The target is the Lon proteolytic domain of the Lon protease homolog from Acanthamoeba polyphaga mimivirus.

Target sequence: TNMIGVINGLYATSVGMGGIVPIQIYKNFVGDKNDGSNLKLKITGNQKQVMRESVMCALTTAVNVLNNSIKSKILDKFPHGFHVHAPDGGTPKDGPSAGCAFTTAFVSAILGKKINRHVAMTGEIELTGKISKIGGLMLTTGAKKAGIKCVYICEDNKEDYEIIKKKSPELFQDGLEIKIVNHIIEIITDPNVI

Starting minibinder sequence: SLTEAEKKREGKRSARIVVGKLAGFVDKKAARDLRRAERAVLEDGNKENGEAFIEAYKRVTRKAFRRDSAAVTRFHRKNPEVERNYMRIMTLVN

Computed backbone of the complex, before any changes:
């Protein structure tokens, strides 16, 4: 079912397997309250340094894209900030490629609006909202088996996508749609996503 | 933070910007739906009318994407204020 703050991120392992990580961003109910205007983040799911930085970048970007005037309202709604979880907790995860997924999940959590469970995305997020190229784009039958019908990727990864489509056309014969985006606003305003 | 009057004024301005550009891009029925939703917001910028505007935008945009996804992408990139102001309405309503 569609859920608030839950989004499918694409990732690749060092052994070349692609996968879906159902990133989860929820209101944090316990622990230290926010430090003035600083929203607290609790990060779980074996997320390593680069991914943790990506989470921080995503939060800033989400707040900025929603208009800075909303910040005090967010502090009232989320007095202990957010909990960001990436299952499976036994698998170490790193890298910047979930940045746009984190950003979309933050927007969903802040607005209280559900995300389409059938979408997935990958892309590094910049503070400006730009979505930039990721290395190691992997599209596999696993996405279709997980119920993914549409995958959002950065325009600068279009060449990688076209290579995959040529080599593995069976991945697309059941109607898997690929949407090309350059900016987070294109994702969060897309009714197919939120 | 914004007062209720400020929220209503900002929502009205944003609705005008969205419809002013989008109505000329979509089909005639979709344009009428957008203008009806816009008129409601302009008359009273309350939460219910803002939500109805959001639903009209979503319906119209889904239809446009199904018809020609690349055209919608080009429209938004040429008219970035549309998406920005739609997001502003989403923010004000929630």

All structures here are model-generated, and the effects on binding are predicted from them rather than measured.

## Round 1: Position 87

Q: What does M87->L, in the binder's fifth helix, do to the starting design?

A: Predicted affinity decreases sharply. The methionine rests against target I185, I188 and T189, whereas the leucine variant has no reliable placement. The contacts do not explain so large an effect from a conservative change, and the start remains the best design so far.

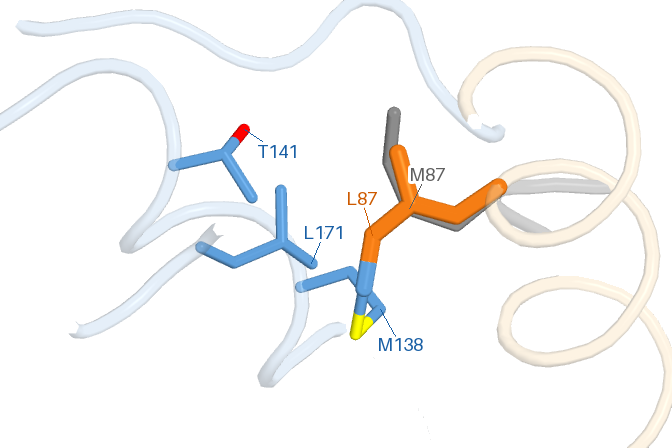
M87->L near target M138, T141 and L171, with the old binder overlaid on the new pose (old side chain gray, new orange, target residues blue). In every panel, a dashed line is a polar contact in that particular model; only those that persist from model to model count as bonds in the text.

## Round 2: Position 83

Q: On the same helix, how does E83->S fare?

A: The modelled interface improves, and the change is carried forward. Glutamate touches target I185 and T189 and hydrogen-bonds to the latter, while serine keeps only I185. Since contacts are lost, the gain may come from removing a negative charge near acidic target E186.

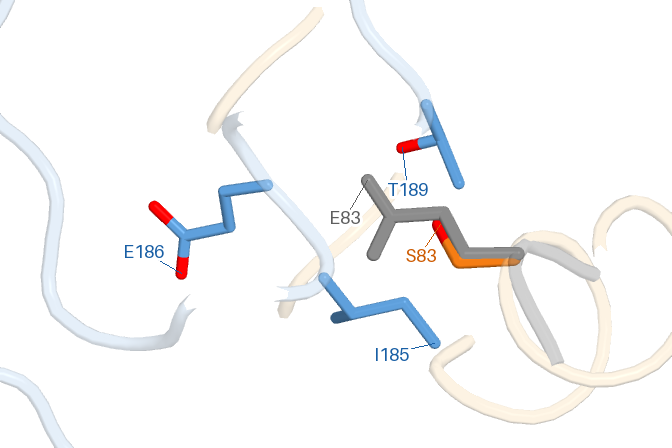
E83->S beside target I185, E186 and T189.

## Round 3: Position 58

Q: What follows when K58->M removes a charge from the binder's third helix?

A: The change is predicted to be strongly deleterious. Lysine lies against target P191, and with methionine the binder cannot be placed with confidence. Methionine could offer similar nonpolar contact, so the charge may matter.

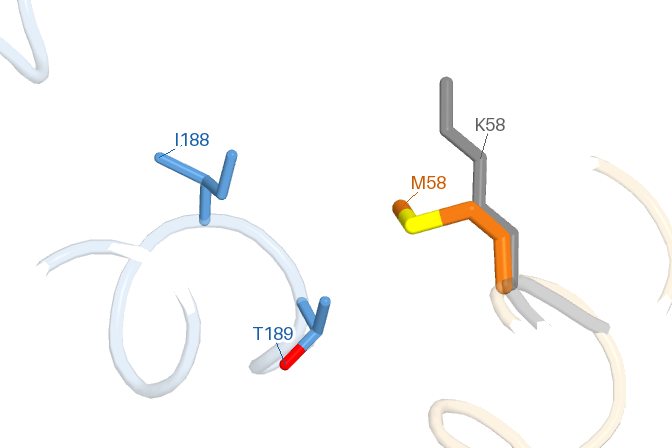
K58->M with target I188 and T189, the old binder overlaid on the new pose.

## Round 4: Positions 65, 83 and 91

Q: What is the joint effect of F65->A/S83->H/T91->L?

A: It is computed to be highly unfavorable. Beforehand, binder F65 meets target D190, S83 meets target I185, and T91 sits against target L66 and I70, hydrogen-bonded to the L66 backbone. Afterward no dependable pose emerges, and no single change can take the blame.

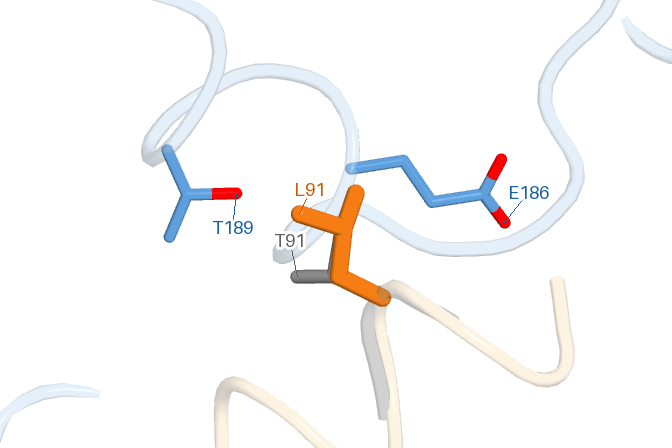
T91->L with target E186 and T189, the old binder overlaid on the new pose.

## Round 5: Position 65

Q: How does F65->H, a more polar ring in the third helix, compare with the best design so far?

A: It is predicted to be neutral and is not kept. Either ring leans on target D190, suggesting that this spot tolerates some polarity. Elsewhere, binder T91 gains contact with target N67, while the backbone of binder N94 loses its hydrogen bond to target K73.

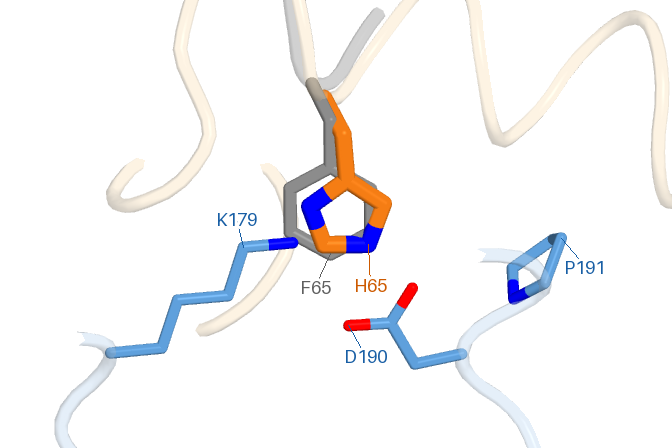
F65->H beside target K179, D190 and P191.

## Round 6: Position 77

Q: What about R77->T, in the binder's fourth helix?

A: Predicted affinity is far lower. Arginine forms salt bridges with target E155 and E186, and the threonine variant finds no convincing pose. This acidic patch probably calls for reach and positive charge, both of which threonine lacks.

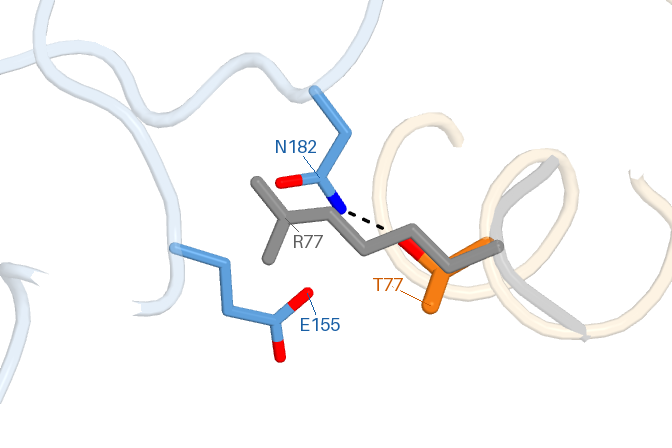
R77->T with target E155 and N182, the old binder overlaid on the new pose.

## Round 7: Position 83 again

Q: What happens when S83->Y introduces a large aromatic side chain?

A: The modelled interface deteriorates severely. Serine fits against target I185, but with tyrosine the binder's placement becomes uncertain. The position accommodates a flexible glutamate in the start, so a rigid, bulky ring is the likelier difficulty than length alone.

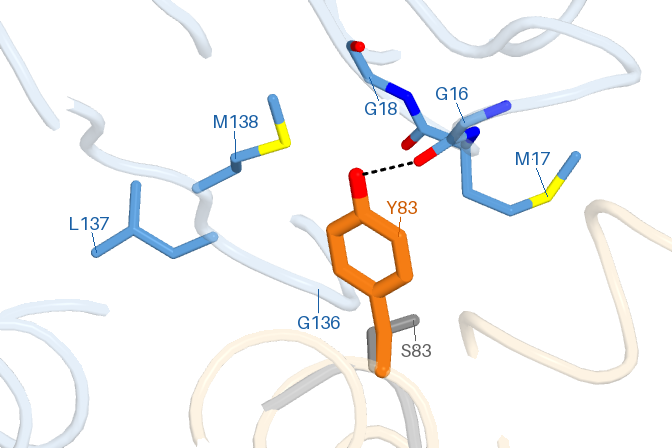
S83->Y with target M17, L137 and M138, the old binder overlaid on the new pose.

## Round 8: Positions 65, 86 and 87

Q: How does the design respond to the smaller side chains of F65->G/Y86->I/M87->T?

A: Predicted affinity decreases greatly. Glycine gives up target D190, isoleucine retains target T189, and threonine trades target I185, I188 and T189 for L66. Binder M90 also leaves target L111. Lost nonpolar burial plausibly outweighs the contacts gained elsewhere, though the changes cannot be separated.

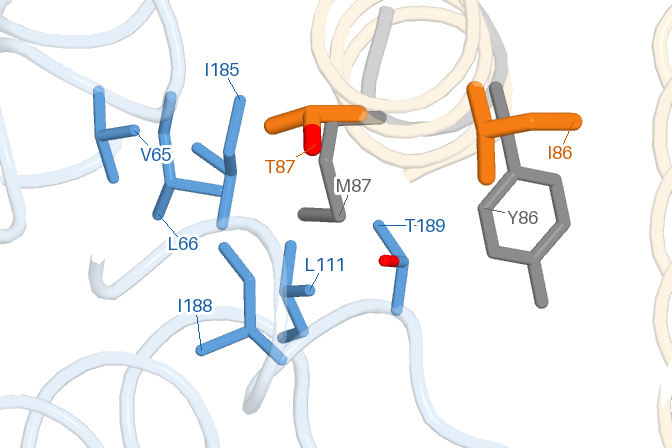
Y86->I/M87->T among target L66, L111, I185, I188 and T189.

## Round 9: Position 57

Q: What does Y57->T do in the third helix?

A: It is computed to be very unfavorable. Tyrosine only grazes target T189, yet the threonine variant has no trustworthy pose. That contact hardly explains the result; perhaps the ring supports the binder's own fold.

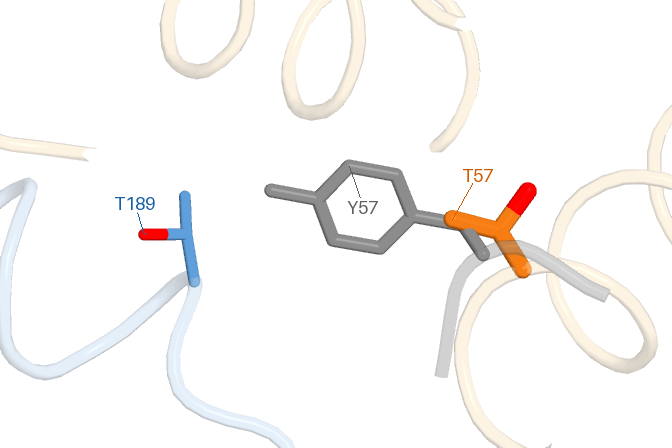
Y57->T near target T189.

## Round 10: Position 91

Q: Late in the fifth helix, what comes of T91->M?

A: Predicted affinity is much lower. Threonine touches target L66 and I70 and hydrogen-bonds to the L66 backbone, while methionine leaves the binding mode unresolved. The longer side chain lacks a hydroxyl and may crowd the site, which could also apply to leucine in round 4.

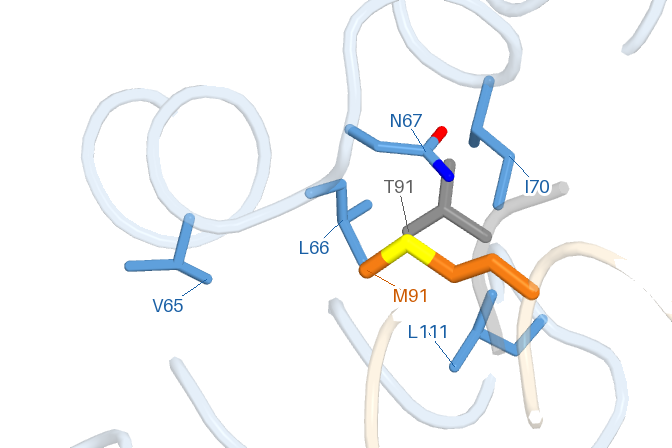
T91->M beside target V65, L66, N67, I70 and L111.

## Round 11: Position 87 again

Q: With serine now at binder position 83, what does M87->L do?

A: Predicted affinity increases, making this the best design so far. Leucine keeps target I185 and I188, lets go of T189 and adds V65 and L66, while binder S83 picks up target T189. The branched side chain appears to fill the hydrophobic space between these target helices well.

The same change is predicted to be strongly deleterious in round 1, where only position 83 differs. Positions 83 and 87 lie about a helical turn apart, so one may influence how the other seats.

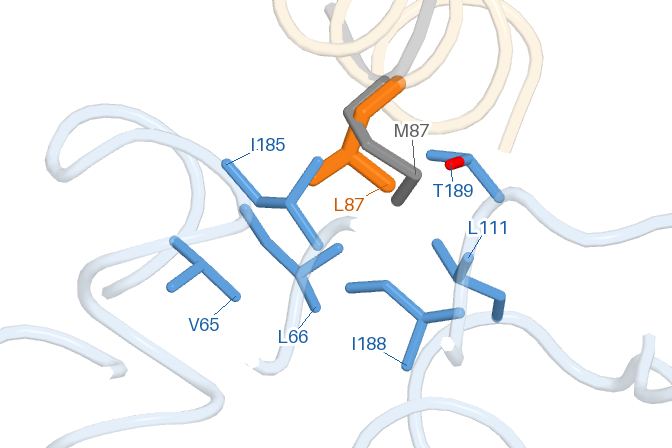
M87->L among target V65, L66, I185, I188 and T189.

## Round 12: Position 94

Q: Does lengthening the binder's terminal residue with N94->Q matter?

A: Predicted affinity is essentially unchanged, so asparagine stays. Glutamine retains target L111, adds I70 and K73, and hydrogen-bonds to K73 through its backbone. Extra contacts may be worth little at a chain end that is probably mobile.

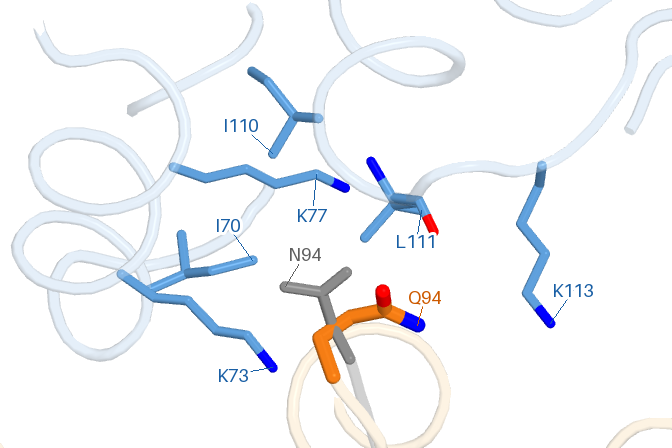
N94->Q beside target I70, K73 and L111.

## Round 13: Position 7

Q: Over in the first helix, how does K7->Y fare?

A: The change is predicted to be neutral and is left behind. Lysine sits near the like charge of target K73, whereas tyrosine touches that residue and hydrogen-bonds to it. The chemistry looks better matched, but water may already screen the original repulsion.

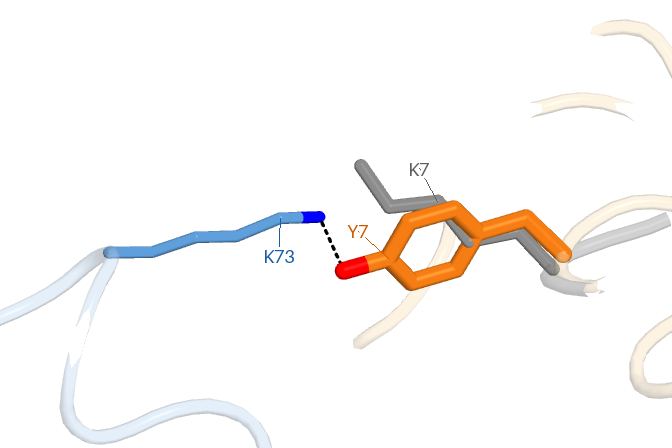
K7->Y beside target K73.

## Round 14: Positions 10, 77 and 94

Q: What results from combining E10->S/R77->T/N94->F?

A: The modelled interface deteriorates greatly, and the pose shifts. Binder position 10 has no lasting target contact either way. Phenylalanine spreads beyond target L111 to I70, K73, I74, K77 and I110, but threonine loses the salt bridges to target E155 and E186. Round 6 makes R77->T the likeliest cause.

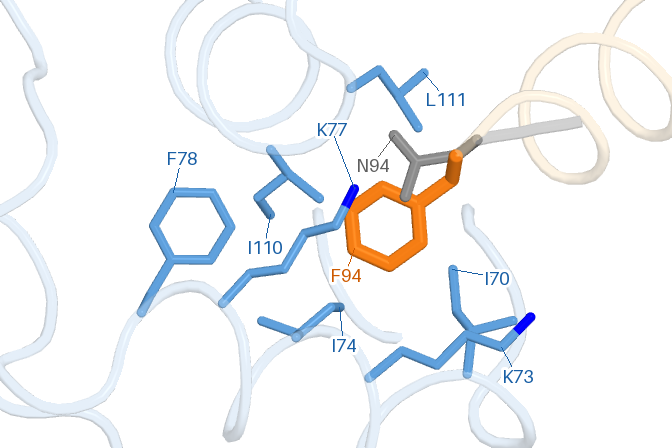
N94->F among target I70, K73, I74, K77, I110 and L111.

## Round 15: Positions 83, 88 and 94

Q: And what of S83->Q/R88->N/N94->A?

A: Predicted affinity is slightly higher, and all three are carried forward. Where serine now touches only target T189, glutamine also reaches I185 and hydrogen-bonds to T189. Binder position 88 still just brushes target N67, and alanine preserves the contact with target L111. Glutamine may supply the original glutamate's contacts without its charge, but no variant isolates it.

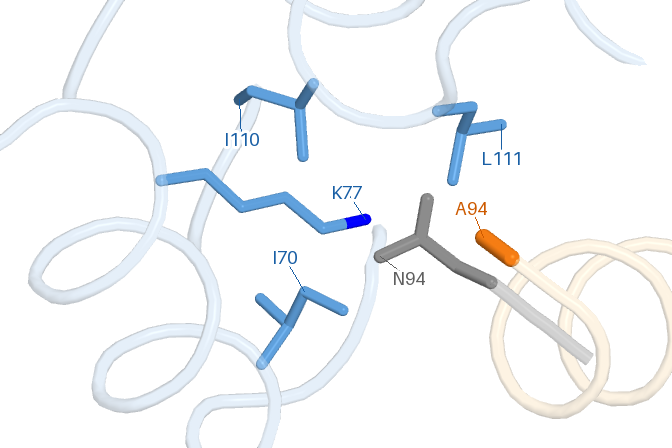
N94->A beside target I70, K77, I110 and L111.

## Round 16: Positions 62, 77 and 94

Q: How does R62->W/R77->N/A94->I compare with that design?

A: It is computed to be unfavorable. Tryptophan meets target N192 where arginine met P191, and isoleucine keeps target L111 while its backbone hydrogen-bonds to K73. Asparagine forfeits the salt bridges to target E155 and E186. That loss fits the earlier results at binder position 77, although the other changes may contribute.

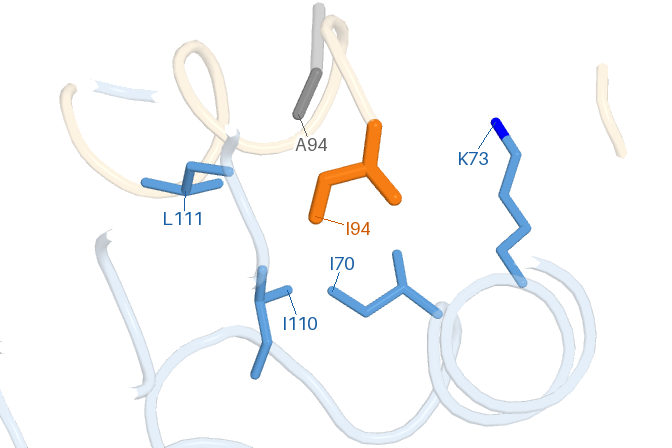
A94->I beside target I70, K73, I110 and L111.

## Round 17: A polar residue at 87

Q: What does L87->N do, given the similar size of the two side chains?

A: It is predicted to be highly deleterious. Leucine nestles among target V65, L66, I185, I188 and T189, while the asparagine variant cannot be positioned reliably. Burying an amide in such nonpolar surroundings probably costs hydrogen bonds to water that the target cannot replace.

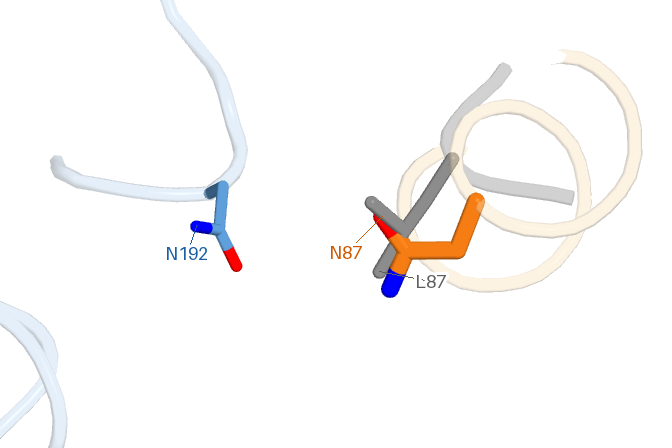
L87->N with target N192, the old binder overlaid on the new pose.

## What the predictions favor

The best design overall comes from round 15 and differs from the start by E83->Q/M87->L/R88->N/N94->A. Its predicted affinity is far higher than the start's, and its interface is modelled with confidence.

Final sequence: SLTEAEKKREGKRSARIVVGKLAGFVDKKAARDLRRAERAVLEDGNKENGEAFIEAYKRVTRKAFRRDSAAVTRFHRKNPEVQRNYLNIMTLVA

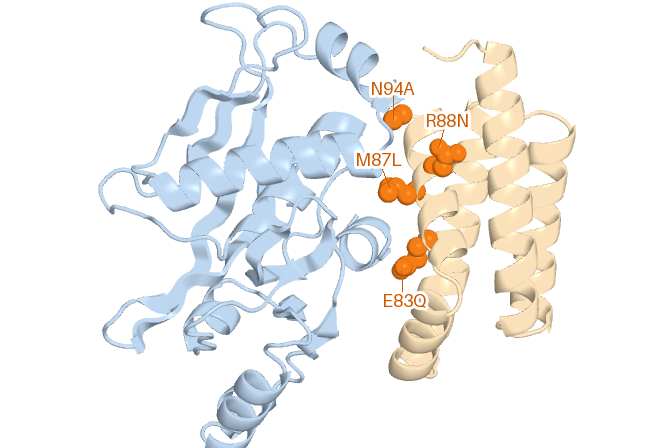
The final complex, with the target pale blue, the binder pale orange and side chains that differ from the start as orange spheres.

The predictions favor a binder whose fifth helix covers the target's hydrophobic patch around V65, L66, I185 and I188. Binder position 87 needs a nonpolar side chain, with leucine favored alongside serine or glutamine at 83, though not alongside glutamate. Binder Y86, M90 and a compact T91 extend this surface to target T189, L111 and I70. Binder R77 supplies a long, positive side chain for target E155 and E186, while K58, T61 and R62 gather around target P191.

The predictions argue against a bulky ring at binder position 83, a polar residue at 87, a longer side chain at 91, loss of charge at 58 or 77, and trimming Y57 to threonine. Binder positions 7, 65 and 94 tolerate the single changes tried, but added contacts at 7 and 94 bring no clear predicted gain.